# Fitting a nanobody to an aldehyde-activating protein

A loop glutamate stood at the centre of this site, ringed by nanobody side chains. It belonged to our target, an aldehyde-activating protein from Pseudomonadota. Every structure and every effect on binding here was computed rather than measured.

The target: MTTQTYHGSCHCGQVRYEVDLDPAKLSGGKCNCSICRKTRNWSTSVQPGAFRLLSGEGAVTDYQFGTMSMHWPFCSRCGVRSYGHGDIPEMGGAFYSVQLACLDDIDDALLAAAPVTTCDGKGNDWMHPASPDQQKFL

The starting nanobody: QVQLQESGGGLVQPGGSLRLSCAASGSDISHLFMGWYRQAPGKQRELVAAINFGGTTNYADSVKGRFTISRDNAKNTVYLQMNSLKPEDTAVYYCTAIELEYLRRYWGQGTQVTVSS

Modelled complex:
């Protein structure tokens, strides 16, 4: 019902941020597409106003590909990609996403209860879940 | 490779209507973000309307309530219904598609829409 502020970070602590989430509506997305599979993506997205980078802007390597409208910053020291963001008009404009595993002060019980939505991005079938076998390794 | 071909442009009087079509080949549009952009002479190309593969639509403020984007997955075609056209809508209209696996964007060649008395 009410948003709360959570804190996320990379492993070494250079990258730190705040994110406002409603714990009653928390859900996590996973996808079998190549970038999501390789980064072990488990994330939730927010509007830009709900995200605040506290430190580490100069300590990331910002991976981009394709249209170059999506940003995948990973910590240059420890390699952890604790958040991402993009601005693609066709997808509704600007957003941030946070890796749920990188939130430092969220209850494990809340994470365990959060619904997981999977997407078959490898098959370009984004409205359908990844296969049951694929879900075992996402 | 996705190929996009627009049709349906032309000359129309203010207040008139046109329906643009974008026929796709080389990929199934049911799995793509589809959209329409326009470019007036001397202006930058701007988003007009977009539709995701789940049917959620997004419109530029200047066309809300007048334009409707839709898709027919069986025909592999996206449409832009343009009503209550104004001289400011005069532009080349481009169909676009984005596949999300590698964020590749494809463009059509464009179709001219001219709104004048």
């Amino acid at each position: 019902m009410t948003t709360q502020t959570y804190h996320g970070s990379c492993h070494c602590g250079q990258v730190r941020y705040e994110v406002d989430l409603d714990p009653a509506k928390l859900s996590g997305g996973k996808c079998n597409c190549s970038i999501c599979r390789k980064t072990r993506n488990w994330s939730t997205s927010v509007q830009p106003g709900a995200f605040r980078l506290l430190s580490g802007e100069g300590a990331v390597t910002d991976y981009q590909f394709g249209t170059m409208s999506m940003h995948w910053p990973f910590c240059s020291r420890c390699g952890v990609r604790s958040y991402g963001h993009g601005d693609i008009p066709e997808m509704g404009g600007a957003f941030y996403s946070v890796q749920l595993a990188c939130l430092d002060d969220i209850d494990d019980a809340l994470l365990a209860a959060a619904p997981v939505t999977t997407c078959d991005g490898k098959g370009n079938d984004w409205m359908h879940p990844a296969s049951p076998d694929q879900q075992k390794f996402l | 490779q996705v190929q996009l071909q627009e049709s349906g442009g032309g000359l129309v009087q203010p207040g008139g209507s046109l329906r643009l079509s974008c026929a796709a080949s080389g990929s199934d549009i049911s799995h793509l973000f589809m959209g329409w952009y326009r470019q007036a002479p001397g202006k930058q190309r701007e988003l007009v309307a977009a539709i995701n593969f789940g049917g959620t639509t997004n419109y530029a403020d200047s066309v809300k309530g007048r334009f409707t984007i839709s898709r027919d997955n069986a025909k592999n075609t996206v449409y832009l219904q343009m009503n209550s056209l104004k001289p400011e809508d005069t532009a080349v209209y481009y169909c676009t598609a984005i596949e999300l696996e590698y964020l590749r964007r494809y463009w059509g060649q464009g179709t001219q829409v001219t709104v004048s008395s």

Numbering ran sequentially along each chain, without an antibody scheme. That glutamate, Glu90, met the binder's framework and all three of its binding loops, CDR1 to CDR3. The binder also reached target patches around Ser34, Phe65 and Trp126.

## Mutant 1

Tyrosine in place of Glu101 had essentially no predicted effect on binding. This CDR3 glutamate had hydrogen-bonded to the target's Ser34 and touched Cys33. Tyrosine held Ser34 through its backbone instead and added packing against the target's Gly121 and Lys122, perhaps an even trade. The starting design remained the current lead.

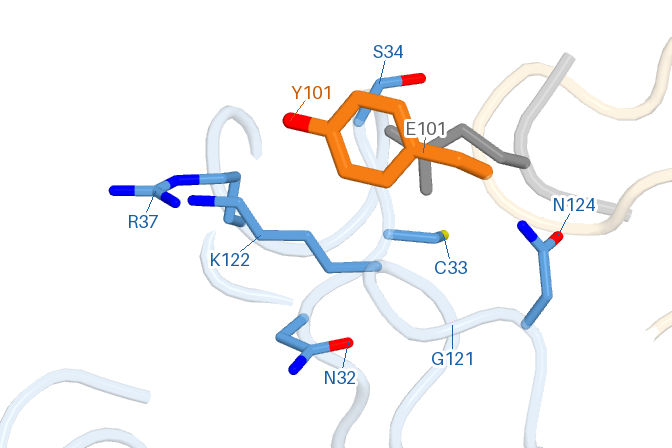
Tyrosine (orange) in place of Glu101 (gray), with target residues in blue, including Cys33, Ser34 and Lys122. Dashes in these pictures mark polar contacts in a single prediction; a bond that most other predictions lack is treated as absent in the text.

## Mutant 2

The mutant with aspartate in place of Glu101, set against the current lead, was a stronger predicted binder. It kept the hydrogen bonds to the target's Ser34 and leaned on Trp126 rather than Cys33, while the binder's Tyr102 settled against Ser34. The shorter acid may have allowed a closer fit. This change was carried forward.

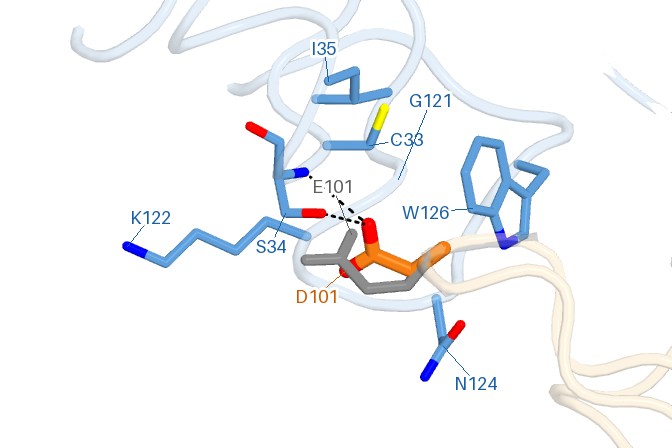
Aspartate in place of Glu101, near the target's Cys33, Ser34 and Trp126.

## Mutant 3

With aspartate in place of Arg105, the modelled interface bound far worse. This CDR3 arginine had formed a salt bridge with the target's Glu90, and the mutant could not be placed reliably. Setting one acid against another probably turned attraction into repulsion.

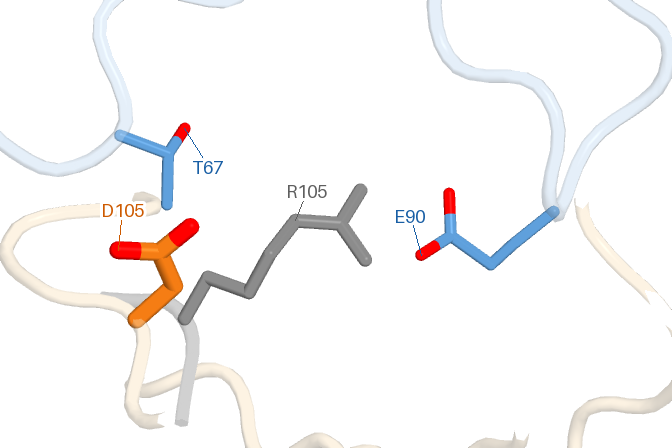
Aspartate in place of Arg105, near the target's Thr67 and Glu90.

## Mutant 4

The predicted effect of serine in place of Arg105 was strongly negative. Again, no dependable arrangement emerged. Because serine is uncharged, repulsion alone could not explain both results, which suggested that the salt bridge to the target's Glu90 itself mattered.

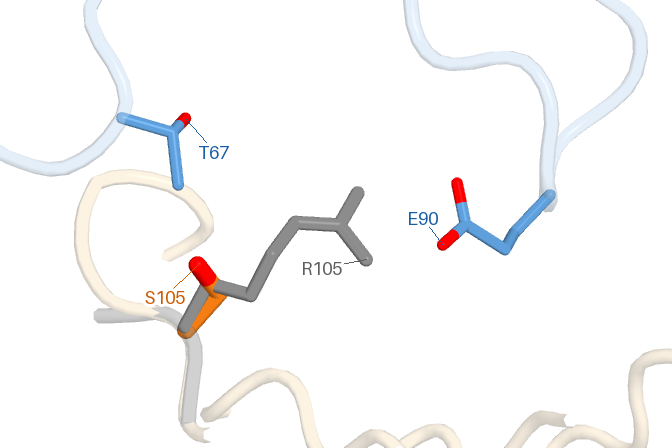
Serine in place of Arg105, overlaid on the earlier design's pose, with the target's Thr67 and Glu90.

## Mutant 5

Given phenylalanine in place of Tyr102, the nanobody was expected to bind less strongly. Either ring at this CDR3 position rested on the target's Ser34, and neighbouring binder residues even gained contacts. The contacts therefore did not explain the cost of removing the hydroxyl.

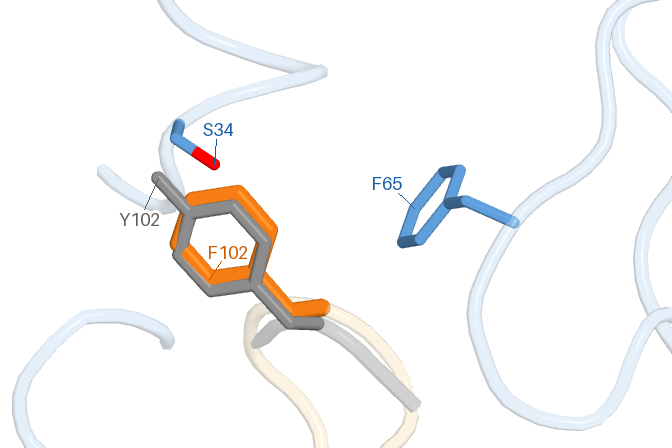
Phenylalanine in place of Tyr102, near the target's Ser34 and Phe65.

## Mutant 6

Lysine in place of Leu103 greatly weakened predicted binding. This CDR3 leucine had nestled against the target's Phe65, Met70 and Trp72, its backbone hydrogen-bonded to that of Thr67. The mutant's position on the target was uncertain, plausibly because burying a charge among such greasy side chains is costly.

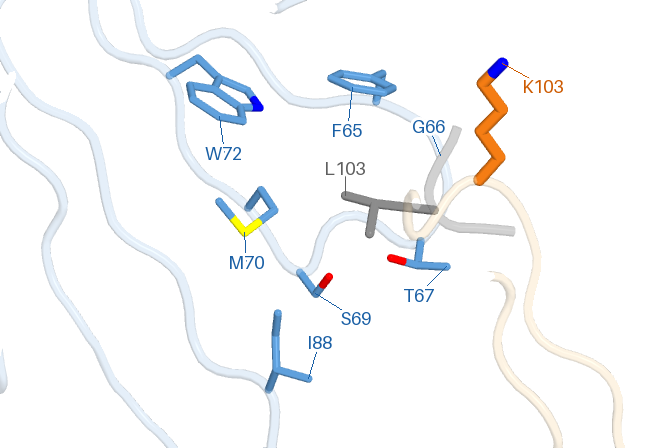
Lysine in place of Leu103, near the target's Phe65, Met70 and Trp72.

## Mutant 7

The mutant with alanine in place of Gly54 was computed to be roughly equivalent to the current lead. In CDR2, glycine had only grazed the target's Met127. The added methyl packed against it to no evident benefit, and glycine stayed.

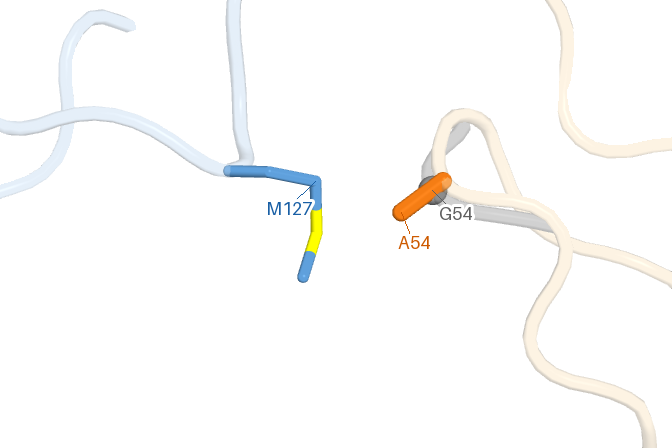
Alanine in place of Gly54, beside the target's Met127.

## Mutant 8

With histidine in place of Tyr102, the modelled interface bound much as before. Tyrosine's packing on the target's Ser34 gave way to glancing contact with Ser34, Phe65 and Gly66. Since phenylalanine had fared worse, a polar ring may have suited this position. Tyrosine was retained.

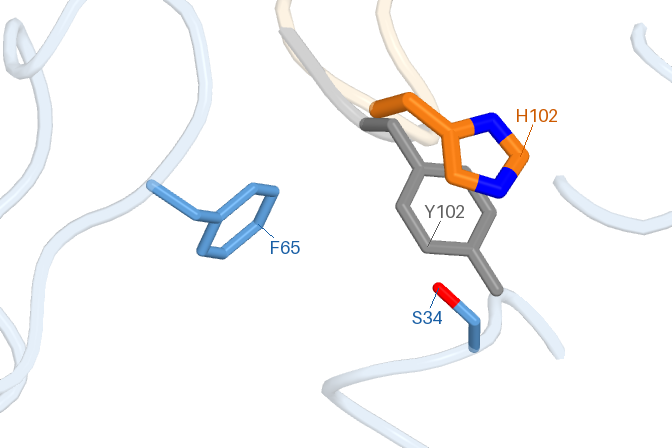
Histidine in place of Tyr102, near the target's Ser34 and Phe65.

## Mutant 9

The computed effect of valine in place of Leu103 was sharply negative. No trustworthy complex emerged, even though valine is also hydrophobic. Being shorter and branched nearer the backbone, it probably could not reproduce leucine's fit against the target's Phe65, Met70 and Trp72.

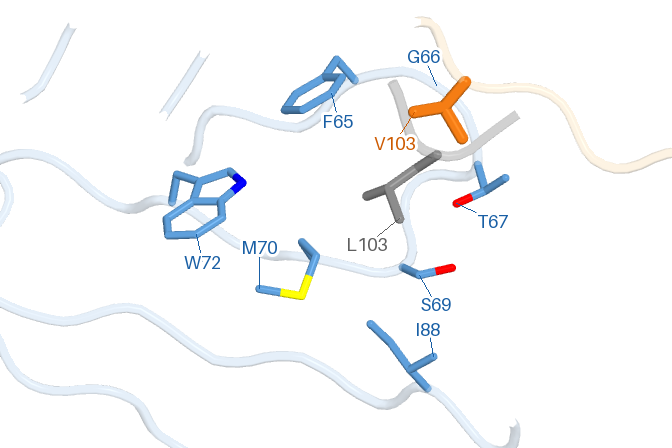
Valine in place of Leu103, near the target's Phe65, Met70 and Trp72.

## Mutant 10

Given leucine in place of Asn52, the nanobody was predicted to bind more strongly. This CDR2 asparagine had merely brushed the target's Met127, whereas leucine lay against Glu90. A glutamate has a hydrocarbon stem, which may have offered leucine a useful surface. This mutant became the current lead.

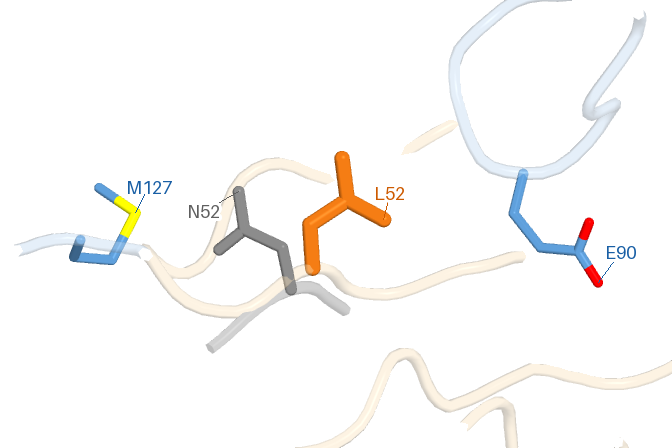
Leucine in place of Asn52, near the target's Glu90 and Met127.

## Mutant 11

Alanine in place of Leu100 severely weakened predicted binding. This CDR3 leucine had rested on the target's Trp126. Alanine still touched that ring and gained a backbone hydrogen bond to the target's Asn124. The binder's Phe33 and Phe53 added contacts too, while its Leu52 left Glu90. Those gains apparently could not replace leucine's hydrophobic bulk.

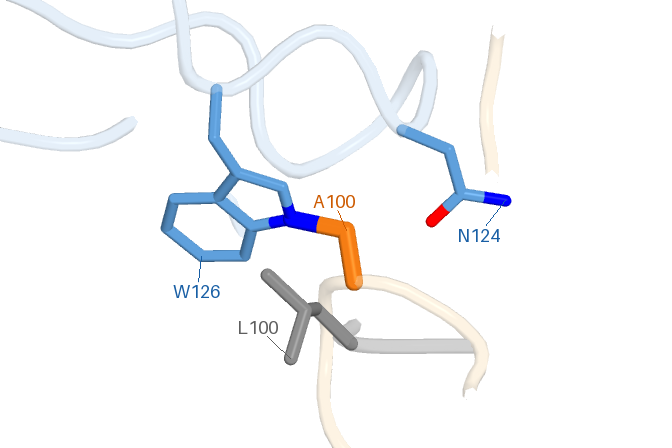
Alanine in place of Leu100, near the target's Asn124 and Trp126.

## Mutant 12

Set against the current lead, the mutant with serine in place of Gly54 was a comparable predicted binder. Serine made fuller contact with the target's Met127, while the binder's Leu52 lost touch with Glu90. The change was not kept.

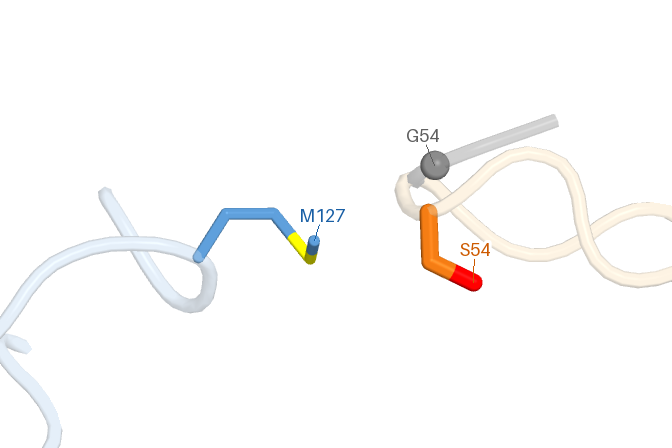
Serine in place of Gly54, beside the target's Met127.

## Mutant 13

With isoleucine in place of Phe33, the modelled interface bound far better. In the current lead, this CDR1 ring had packed against the target's Met91; isoleucine engaged both Met91 and Glu90. The binder's Leu100 also reached Met91 and its Asp101 regained Trp126, although Leu52 came away from Glu90. The smaller, branched side chain may have let the target loop seat more snugly. This change was carried forward.

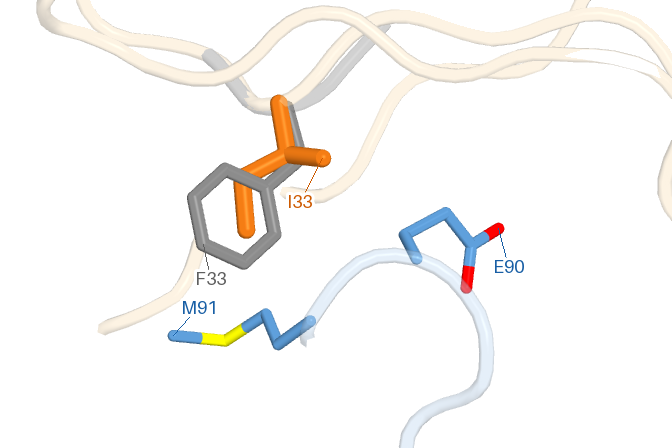
Isoleucine in place of Phe33, near the target's Glu90 and Met91.

## Mutant 14

On this new background, the predicted effect of serine in place of Gly54 was about neutral. Serine once more firmed up a faint contact with the target's Met127, which seemed to offer little reward. Glycine remained.

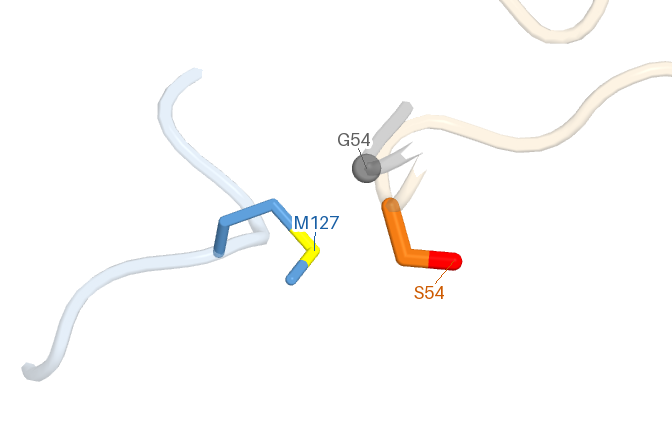
Serine in place of Gly54, with the target's Met127.

## Mutant 15

Given leucine in place of Asp101, the nanobody was expected to bind much less strongly. Leucine still touched the target's Cys33, but lost Trp126 and hydrogen-bonded to Ser34 only through its own backbone. That likely made a poor substitute for the bonds of a short carboxylate side chain.

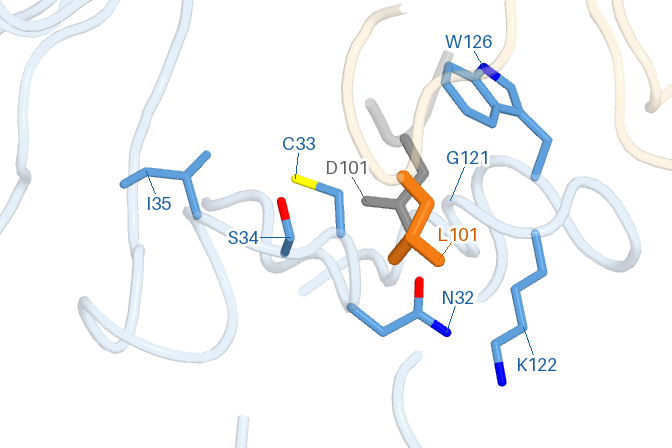
Leucine in place of Asp101, near the target's Cys33, Ser34 and Trp126.

## Mutant 16

Valine in place of Ala50 weakened predicted binding. Both side chains at this CDR2 position touched the target's Glu90, but with valine the binder's Asn58 lost its hydrogen bond to the Glu90 backbone. The extra bulk may have nudged that loop aside.

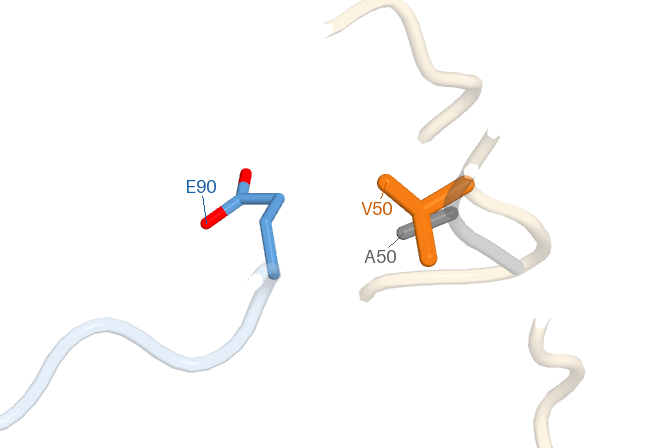
Valine in place of Ala50, beside the target's Glu90.

## Mutant 17

The mutant with phenylalanine in place of Leu100 was a far weaker predicted binder than the current lead. The ring kept leucine's contacts with the target's Met91 and Trp126 and reached Gly121, and its backbone bonded to Asn124. However, the binder's Asp101 lost Trp126, so the larger side chain may have crowded CDR3.

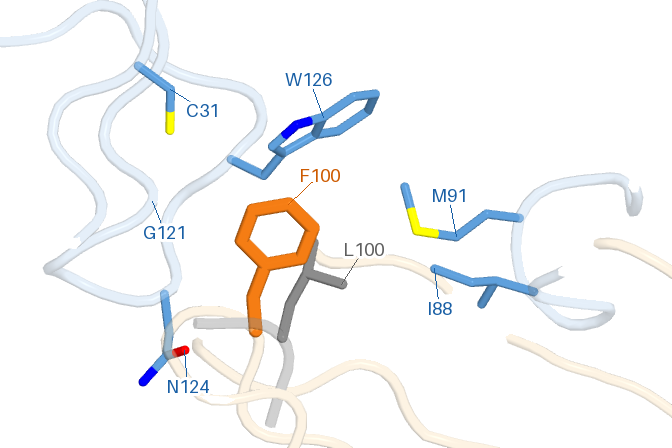
Phenylalanine in place of Leu100, near the target's Met91, Gly121, Asn124 and Trp126.

## What this target wanted

The best design was mutant 13, combining isoleucine in place of Phe33, leucine in place of Asn52 and aspartate in place of Glu101. Its interface was modelled with confidence, and it was predicted to bind far better than the start.

Its sequence: QVQLQESGGGLVQPGGSLRLSCAASGSDISHLIMGWYRQAPGKQRELVAAILFGGTTNYADSVKGRFTISRDNAKNTVYLQMNSLKPEDTAVYYCTAIELDYLRRYWGQGTQVTVSS

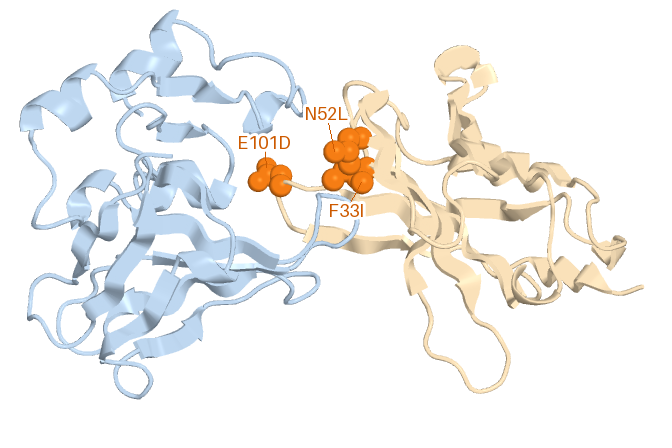
The whole final complex, target pale blue and binder pale orange, with side chains that differ from the start as orange spheres.

So what should we take away? Around the target's Glu90 and Met91, the predictions favored a close-fitting binder pocket: arginine at 105 for the salt bridge, isoleucine at 33 and a small alanine at 50. The binder's Tyr37 and Asn58 supplied hydrogen bonds there but were never varied. Leucine at 52 helped when introduced, although its Glu90 contact did not last.

Along CDR3, the predictions favored leucine at 100 against the target's Met91 and Trp126, aspartate at 101 for Ser34, and leucine at 103 for the Phe65 and Met70 patch. Binder position 102 accepted either polar ring, and 54 tolerated each small residue tried.

They argued against removing the binder's positive charge at 105, resizing 100, shortening or charging 103, enlarging 50, and placing purely hydrophobic side chains at 101 or 102. Extra contacts alone were a poor guide; side chains of the appropriate size and polarity appeared to matter more.